Side-chain replacements in a nanobody against an IS110-like transposase domain

The target is a transposase IS110-like N-terminal domain-containing protein from an unclassified Hymenobacter.

Target sequence: MRAASPLTPLKYVVGIDIAKDTFVACFGHIDTSQHLSFGKETTFANTLAGFTALLVWTAKQQVVAAPQWFVVEATGVYYEELAYFLADNAQALSVLLPNKVKHFA

Starting nanobody, numbered sequentially along the chain: EVQLVESGGGLVQAGGSLRLSCVASGITISGHLLAWYRQPPGNERDWVATIYNGDTYYADSVKGRFTVSRDNAKNTLYLQMNSLEPEDTATYYCWDFKYNIWGQGTLVTVSS

Predicted starting complex, target first:
């Protein structure tokens, strides 16, 4: 018998803390009980190779088909290349700034 | 209208080989991140392999045995499966990451 969580993901969420040369991502979901939970963190290079690795990493964790949403907490402009990459791959992105939230679709 | 359709599944003896195809219609898959997943009977869907920009990635359980490839002219994704084991028994699905589209699946049964 499976001992996994009984709750089905409504949406996957990828939280990103981005810096100049690297970023840290955590993979999570919002379940049918409206709870947000995150798993392990993983570090990626802030490069095209790292962005590709990020997508493969998120894909490997999707056991049920559901929409995926990226949220980046931005320091400076280091998120810009990732944002263009995600947009080119039709991925939704919200950018959290100190005073405002920006939403990329 | 937009579809991914898998084919090539069937019954095969352990140690055998199969080639799966996933034909896309209604979209062009060139340049997309594409993946194969499998769902063993009564279990969750597991990631198998990904292809993106010519780079390929594999689950540890299939490395060295499975090869993912793409023919852009035929708008088709392939999975070559060699040295099949009973544990590879599953329904295999293709997935287009960009549009979040799944195929209907093709059943592979590996007998001992």
């Amino acid at each position: 018998m499976r001992a996994a969580s009984p709750l089905t993901p409504l949406k996957y969420v990828v939280g990103i803390d981005i810096a100049k040369d690297t970023f840290v991502a955590c993979f999570g979901h919002i379940d049918t009980s409206q709870h947000l939970s995150f798993g392990k963190e993983t570090t990626f290079a802030n490069t095209l190779a790292g962005f590709t690795a990020l997508l493969v990493w998120t894909a490997k964790q999707q056991v049920v088909a559901a929409p995926q949403w990226f949220v980046v907490e931005a320091t400076g402009v280091y998120y810009e290349e990732l944002a263009y990459f995600l947009a080119d791959n039709a991925q939704a992105l919200s950018v959290l700034l100190p005073n405002k939230v920006k939403h990329f679709a | 209208e937009v579809q991914l359709v898998e084919s090539g599944g069937g019954l095969v003896q352990a140690g055998g080989s199969l080639r799966l195809s996933c034909v896309a219609s209604g979209i062009t898959i060139s340049g997309h991140l594409l993946a194969w997943y499998r769902q063993p009977p009564g279990n969750e869907r597991d990631w198998v392999a990904t292809i993106y920009n010519g780079d390929t990635y594999y689950a540890d359980s299939v490395k060295g045995r499975f090869t993912v490839s793409r023919d852009n002219a035929k708008n088709t994704l392939y999975l070559q499966m060699n040295s099949l084991e009973p544990e590879d028994t599953a329904t295999y699905y293709c997935w287009d990451f960009k549009y979040n589209i799944w195929g209907q699946g093709t059943l592979v049964t590996v007998s001992s």

All structures and effects on binding described here are inferred by computation, not measured.

The first mutant takes the starting nanobody as its template and makes the replacement L34G in CDR1. It is a poorer predicted binder. Neither leucine nor glycine keeps a lasting contact with the target here, so the effect appears to be indirect: binder E44 loses its salt bridge to target R2, while binder W47 comes to rest against target V56. Position 34 usually faces the core of a nanobody, and glycine may loosen the support for the binding surface. L34 is retained.

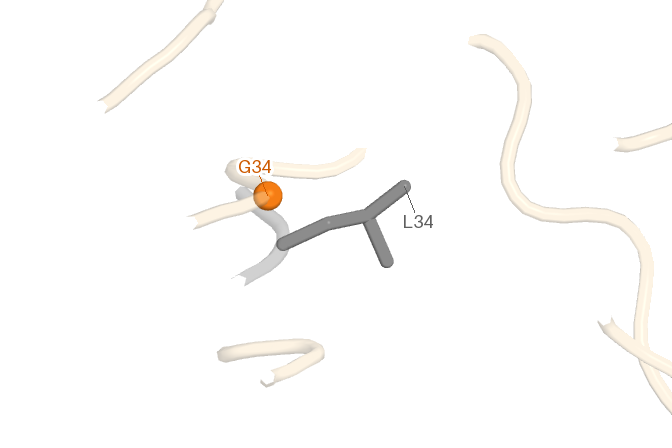
The binder replacement L34G, with the old side chain in gray and the new residue in orange; target residues are blue in close-ups, but none is near enough to appear here. Each close-up shows one of several predicted models, with close polar atoms joined by dashes; the text counts only contacts that most of the models share.

One residue earlier in CDR1, L33E is strongly disfavored by the calculation. In the template, L33 lies against L55 on a target helix, a pairing of two aliphatic side chains. With glutamate, no reliable binding arrangement emerges. A likely reason is that a carboxylate must shed water to approach the target leucine, which offers no hydrogen bond or opposite charge in return. The template keeps L33.

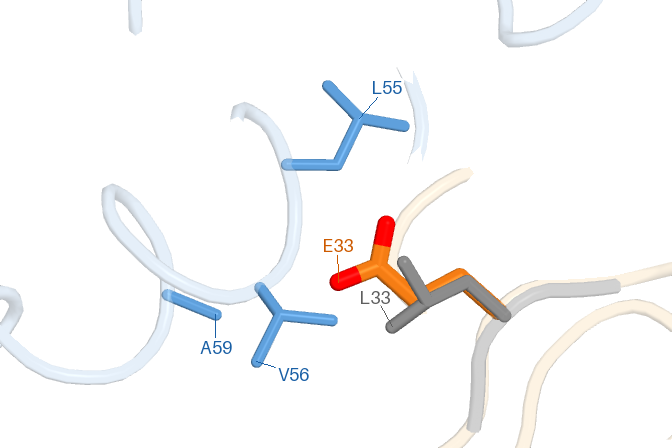
L33E, overlaid on the template's pose, with target L55, V56 and A59.

In CDR3, the replacement F97E makes the modelled interface deteriorate sharply. The template's phenylalanine touches target L55 and Q91, whereas the mutant cannot be placed on the target with confidence. Binder positions 33 and 97 thus meet the same target leucine, and a negative charge seems unwelcome beside it from either direction. The replacement is dropped.

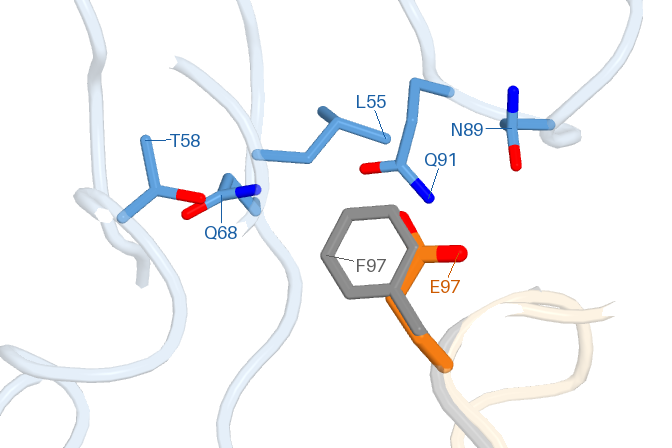
F97E, overlaid on the template's pose, with target L55, T58, Q68, N89 and Q91.

Further along CDR3, N100F is predicted to be deleterious. The asparagine only grazes A66 and P67 in a target loop, and with phenylalanine the position of the nanobody becomes uncertain. Such faint contacts do not explain the loss, although the large ring may be hard to accommodate. N100 stays.

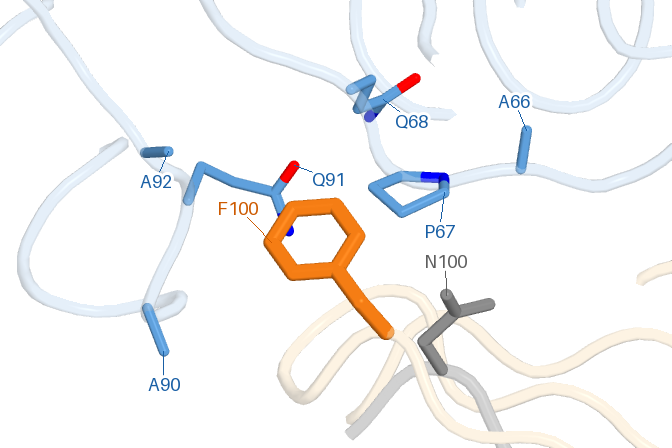
N100F beside target A66, P67, Q68, A90, Q91 and A92.

The mutant N100D, at the same site, is a much poorer predicted binder. The light touch on target A66 and P67 gives way to a complex with no well-defined geometry. Aspartate has nearly the shape of asparagine, so bulk is an unlikely cause. The added negative charge, or the loss of the amide as a hydrogen-bond donor, is more plausible. The template is unchanged.

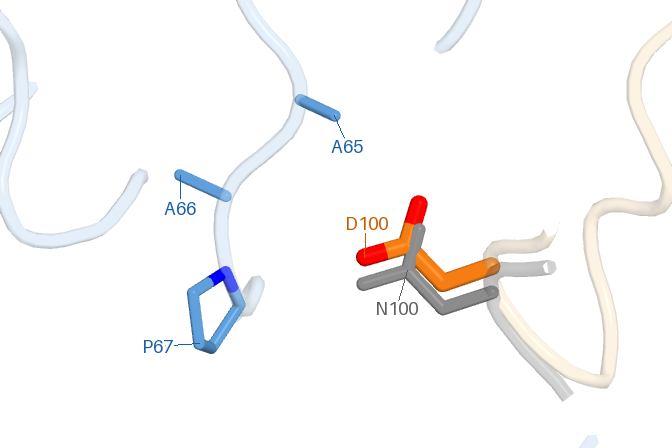
N100D beside target A65, A66 and P67.

Back in CDR1, L33R is predicted to be highly deleterious. Arginine replaces the leucine that meets target L55, and the calculation finds no dependable way to seat the mutant. Since glutamate fares similarly, the sign of the charge is probably not the issue. The site appears to call for a nonpolar side chain, and L33 is kept.

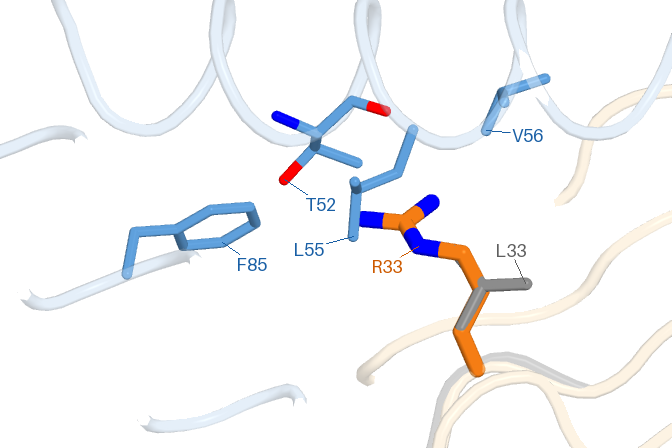
L33R, overlaid on the template's pose, with target T52, L55, V56 and F85.

With Y52H in CDR2, the modelled interface deteriorates greatly. The template's tyrosine does two jobs, resting against target T52 and F85 and forming a hydrogen bond to target N89. The histidine mutant has no convincing bound arrangement. Histidine is also aromatic and can form hydrogen bonds, but it is smaller and more polar, so it may cover this patch poorly. Y52 remains.

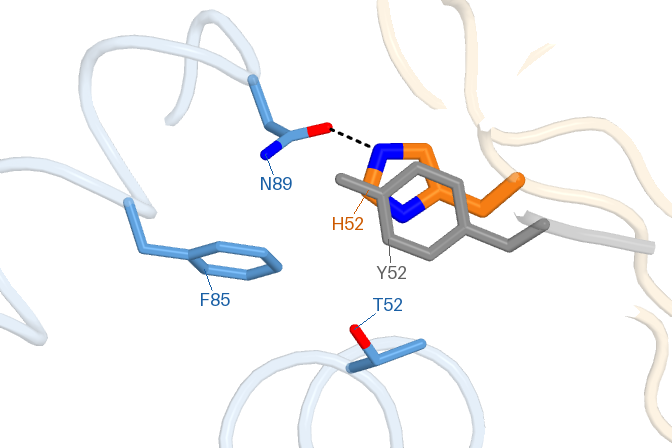
Y52H with target T52, F85 and N89.

The calculation strongly disfavors the CDR1 replacement L33Y. Where leucine fits against target L55, tyrosine leaves the placement of the nanobody unresolved. Tyrosine is uncharged, so avoiding charge is not enough. Taken with glutamate and arginine, it suggests that position 33 needs a side chain that is compact as well as hydrophobic. Leucine again stays in the template.

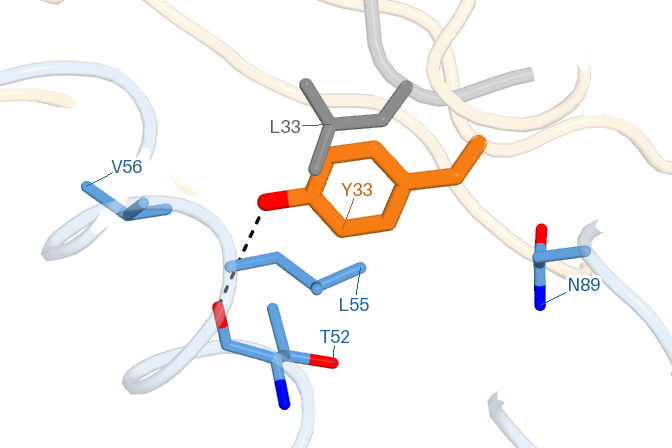
L33Y with target T52, L55, V56 and N89.

In CDR2, Y52M is predicted to be neutral. Methionine gives up the hydrogen bond to target N89, but preserves the contacts with target T52 and F85 and also reaches L55. Neither the aromatic ring nor the hydrogen bond therefore seems indispensable, provided that a flexible, nonpolar chain supplies enough packing. With no clear gain, the template keeps tyrosine.

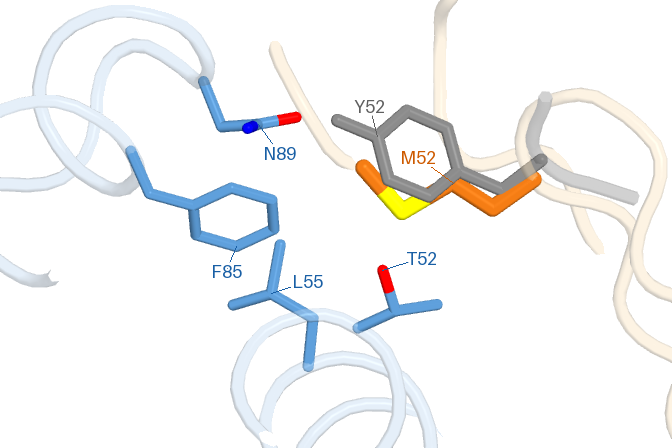
Y52M with target T52, L55, F85 and N89.

At the same position, Y52Q gives a far poorer predicted binder. The tyrosine's contacts with target T52, F85 and N89 have no counterpart that can be modelled reliably. Glutamine is about as long and flexible as methionine, but ends in a polar amide. The contrast points to hydrophobic contact, probably with target F85 in particular, as the main contribution of this position. Y52Q is set aside.

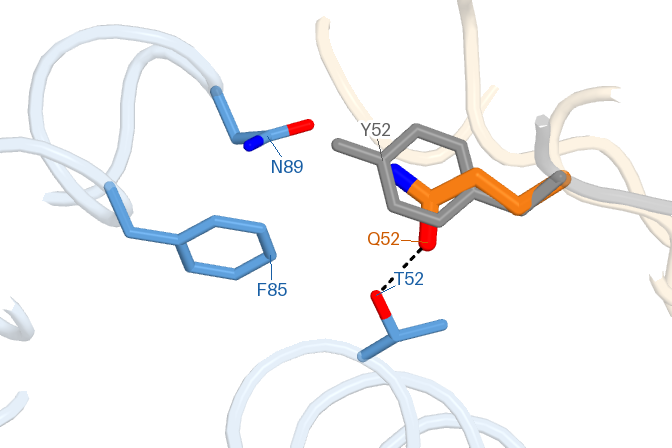
Y52Q with target T52, F85 and N89.

With F97M in CDR3, the modelled interface improves. Methionine touches target L55 and Q91 just as phenylalanine does, so the contacts alone do not account for the gain. A slimmer, more flexible side chain may fit this spot more easily than a rigid ring, without bringing in the charge of glutamate. The F97M mutant becomes the template.

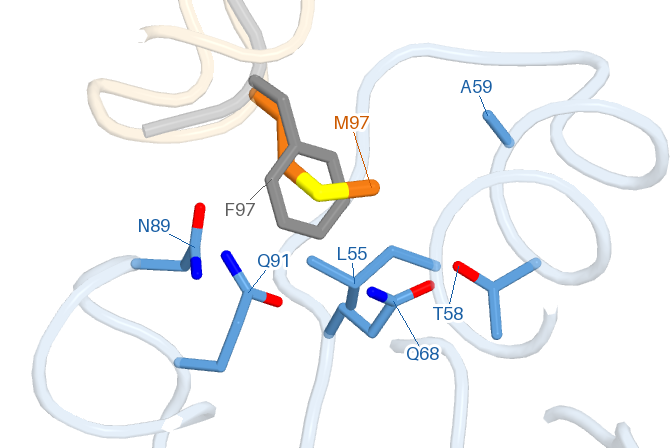
F97M with target L55, T58, A59, Q68, N89 and Q91.

On this template, the CDR2 replacement Y52E is predicted to be severely deleterious. It removes the tyrosine that covers target T52 and F85 and bonds to N89, and no trustworthy complex results. Glutamate could in principle accept a hydrogen bond from target N89, but burying its charge next to a phenylalanine probably costs much more than that would return. It is not carried forward.

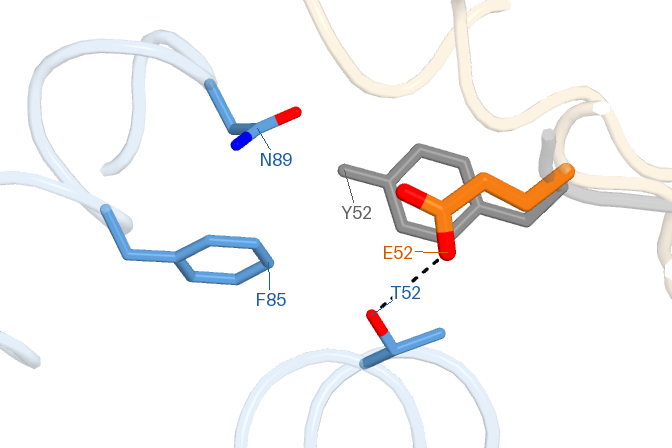
Y52E with target T52, F85 and N89.

The CDR1 replacement T28N leaves predicted binding essentially unchanged. Neither residue makes a persistent contact with the target, and exchanging one small polar side chain for another away from the interface would be expected to matter little. The comparison with L34G is useful, since absence of contact does not by itself make a position free to vary. T28 is retained.

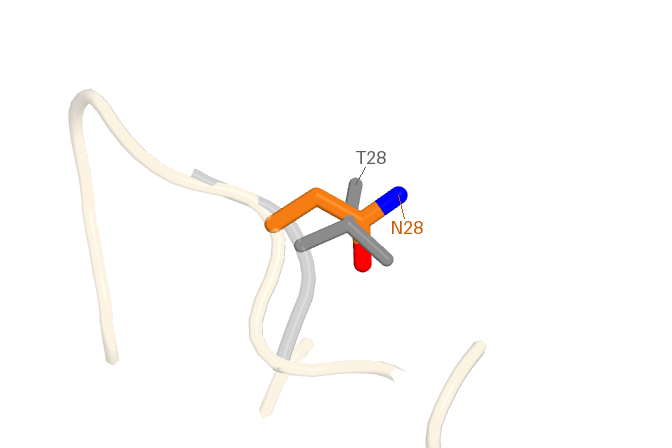
T28N, with no target residue near enough to be drawn.

In CDR2, Y57G is heavily disfavored by the calculation. The template's Y57 leans on V56 of the target helix, and without this side chain the nanobody has no clearly preferred placement. Glycine both removes packing surface and makes the backbone more flexible, and this mutant cannot separate the two effects. The template keeps Y57.

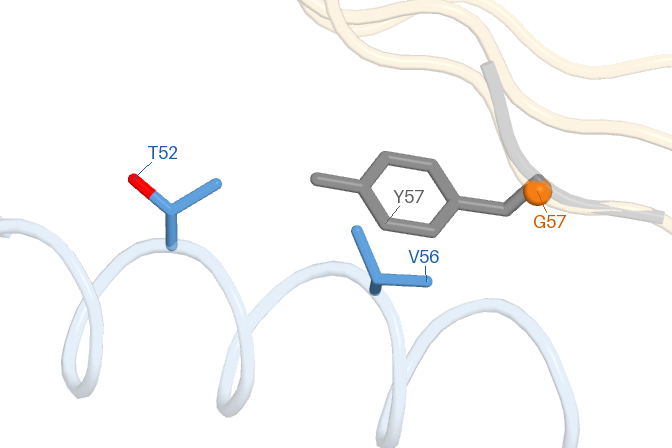
Y57G, overlaid on the template's pose, with target T52 and V56.

Also in CDR2, Y52D causes the modelled interface to deteriorate markedly. The contacts of tyrosine with target T52, F85 and N89 give way to an uncertain complex. Aspartate carries the same charge as glutamate on a shorter chain, so it probably offers neither the reach nor the nonpolar surface that this patch prefers. Tyrosine stays.

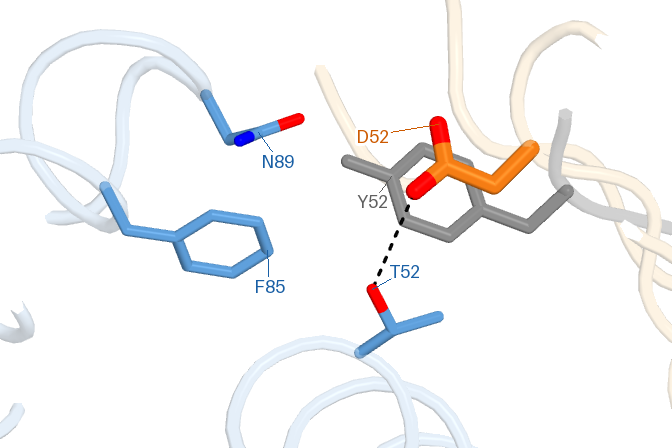
Y52D with target T52, F85 and N89.

The CDR3 replacement K98H is predicted to be beneficial. In the template, lysine forms a hydrogen bond to the backbone of target D88 and touches A90. Histidine loses that bond and lies against target N89 and A90, where a helix runs into a loop. A hydrogen bond from binder N100 to the backbone of target A66 also disappears.

The prediction thus improves even as hydrogen bonds are lost. Exposed hydrogen bonds often contribute little because water competes for them, and a compact ring may be less costly to hold against the surface than a long, charged chain. K98H joins F97M in the template.

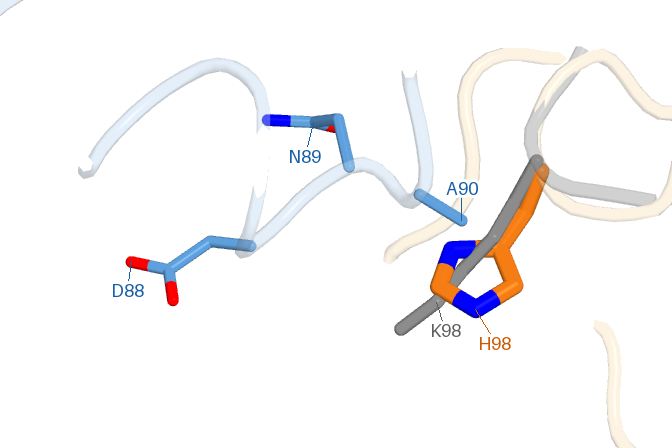
K98H with target D88, N89 and A90.

At the neighboring CDR3 position, M97S yields a better predicted binder. Methionine sits against target L55 and Q91, whereas serine only brushes L55, N89 and Q91, and the nanobody shifts on the target. Binder L33 leaves target L55 for T52 and F85. The binder's framework residue Y37 moves its hydrogen bond from the backbone of target A59 to that of V56, and loses contact with target Q62.

Serine makes so little contact that the gain probably comes from this rearrangement. The progression from phenylalanine to methionine to serine suggests that less bulk at position 97 lets the rest of the surface settle more favorably, while glutamate suggests that the residue should not be acidic. S97 replaces M97 in the template.

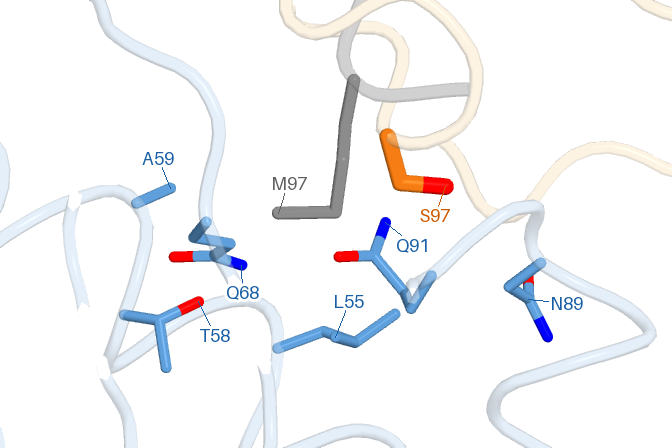
M97S with target L55, T58, A59, Q68, N89 and Q91.

On the shifted template, Y52N in CDR2 is strongly disfavored by the calculation. Tyrosine now contacts target L48, T52, F85 and N89 and still forms its hydrogen bond to N89. With asparagine, the bound position cannot be established. A short amide presumably cannot cover this largely nonpolar patch, in keeping with the other polar replacements here. Y52 is kept.

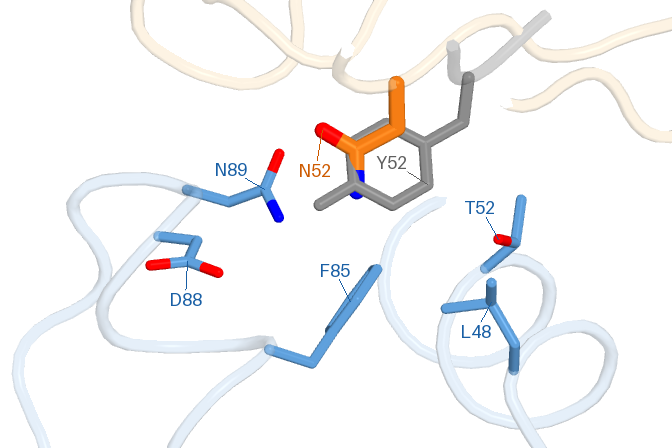
Y52N with target L48, T52, F85, D88 and N89.

The best design overall differs from the starting nanobody by F97S, reached by way of methionine, and K98H. It is a far better predicted binder than the start, and its interface is modelled with confidence.

Final sequence: EVQLVESGGGLVQAGGSLRLSCVASGITISGHLLAWYRQPPGNERDWVATIYNGDTYYADSVKGRFTVSRDNAKNTLYLQMNSLEPEDTATYYCWDSHYNIWGQGTLVTVSS

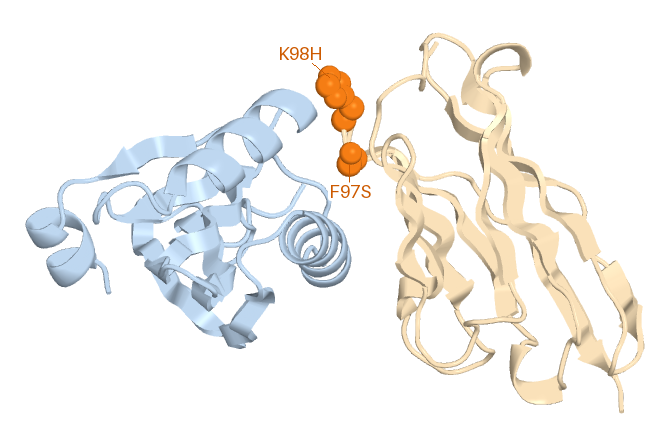
The whole final complex, with the target in pale blue, the binder in pale orange and the changed side chains, S97 and H98, as orange spheres.

Against this target, the predictions favor a binder that covers the helical surface around target T52, L55, V56 and F85 with nonpolar and aromatic side chains. Binder position 33, which meets target T52 and F85, does best with the compact, hydrophobic leucine. Position 52 needs a sizeable hydrophobic surface: tyrosine supplies it along with a hydrogen bond to target N89, and methionine does about as well in the starting design. Binder Y57, against target A49 and T52, is worth keeping, although its only comparison is with glycine, before the shift.

The binder's framework and the base of CDR3 complete the modelled interface. W47 rests on target V56, W95 spans target L55, V56 and A59, Y37 forms a hydrogen bond to the backbone of target V56, and D46 makes a salt bridge with target K60. None of these binder residues is varied, so their value is inferred from contacts alone. Further into CDR3, the predictions favor a small, uncharged serine at 97, histidine at 98 against target N89 and A90, and asparagine at 100, which forms a hydrogen bond to target Q62.

The choices disfavored in the binder are a charged residue or tyrosine at 33; histidine, amides or acids at 52; glutamate at 97; aspartate or phenylalanine at 100; and glycine at 34 or 57. The most consistent warning concerns added negative charge, since every acidic replacement tried at this interface is predicted to weaken binding greatly.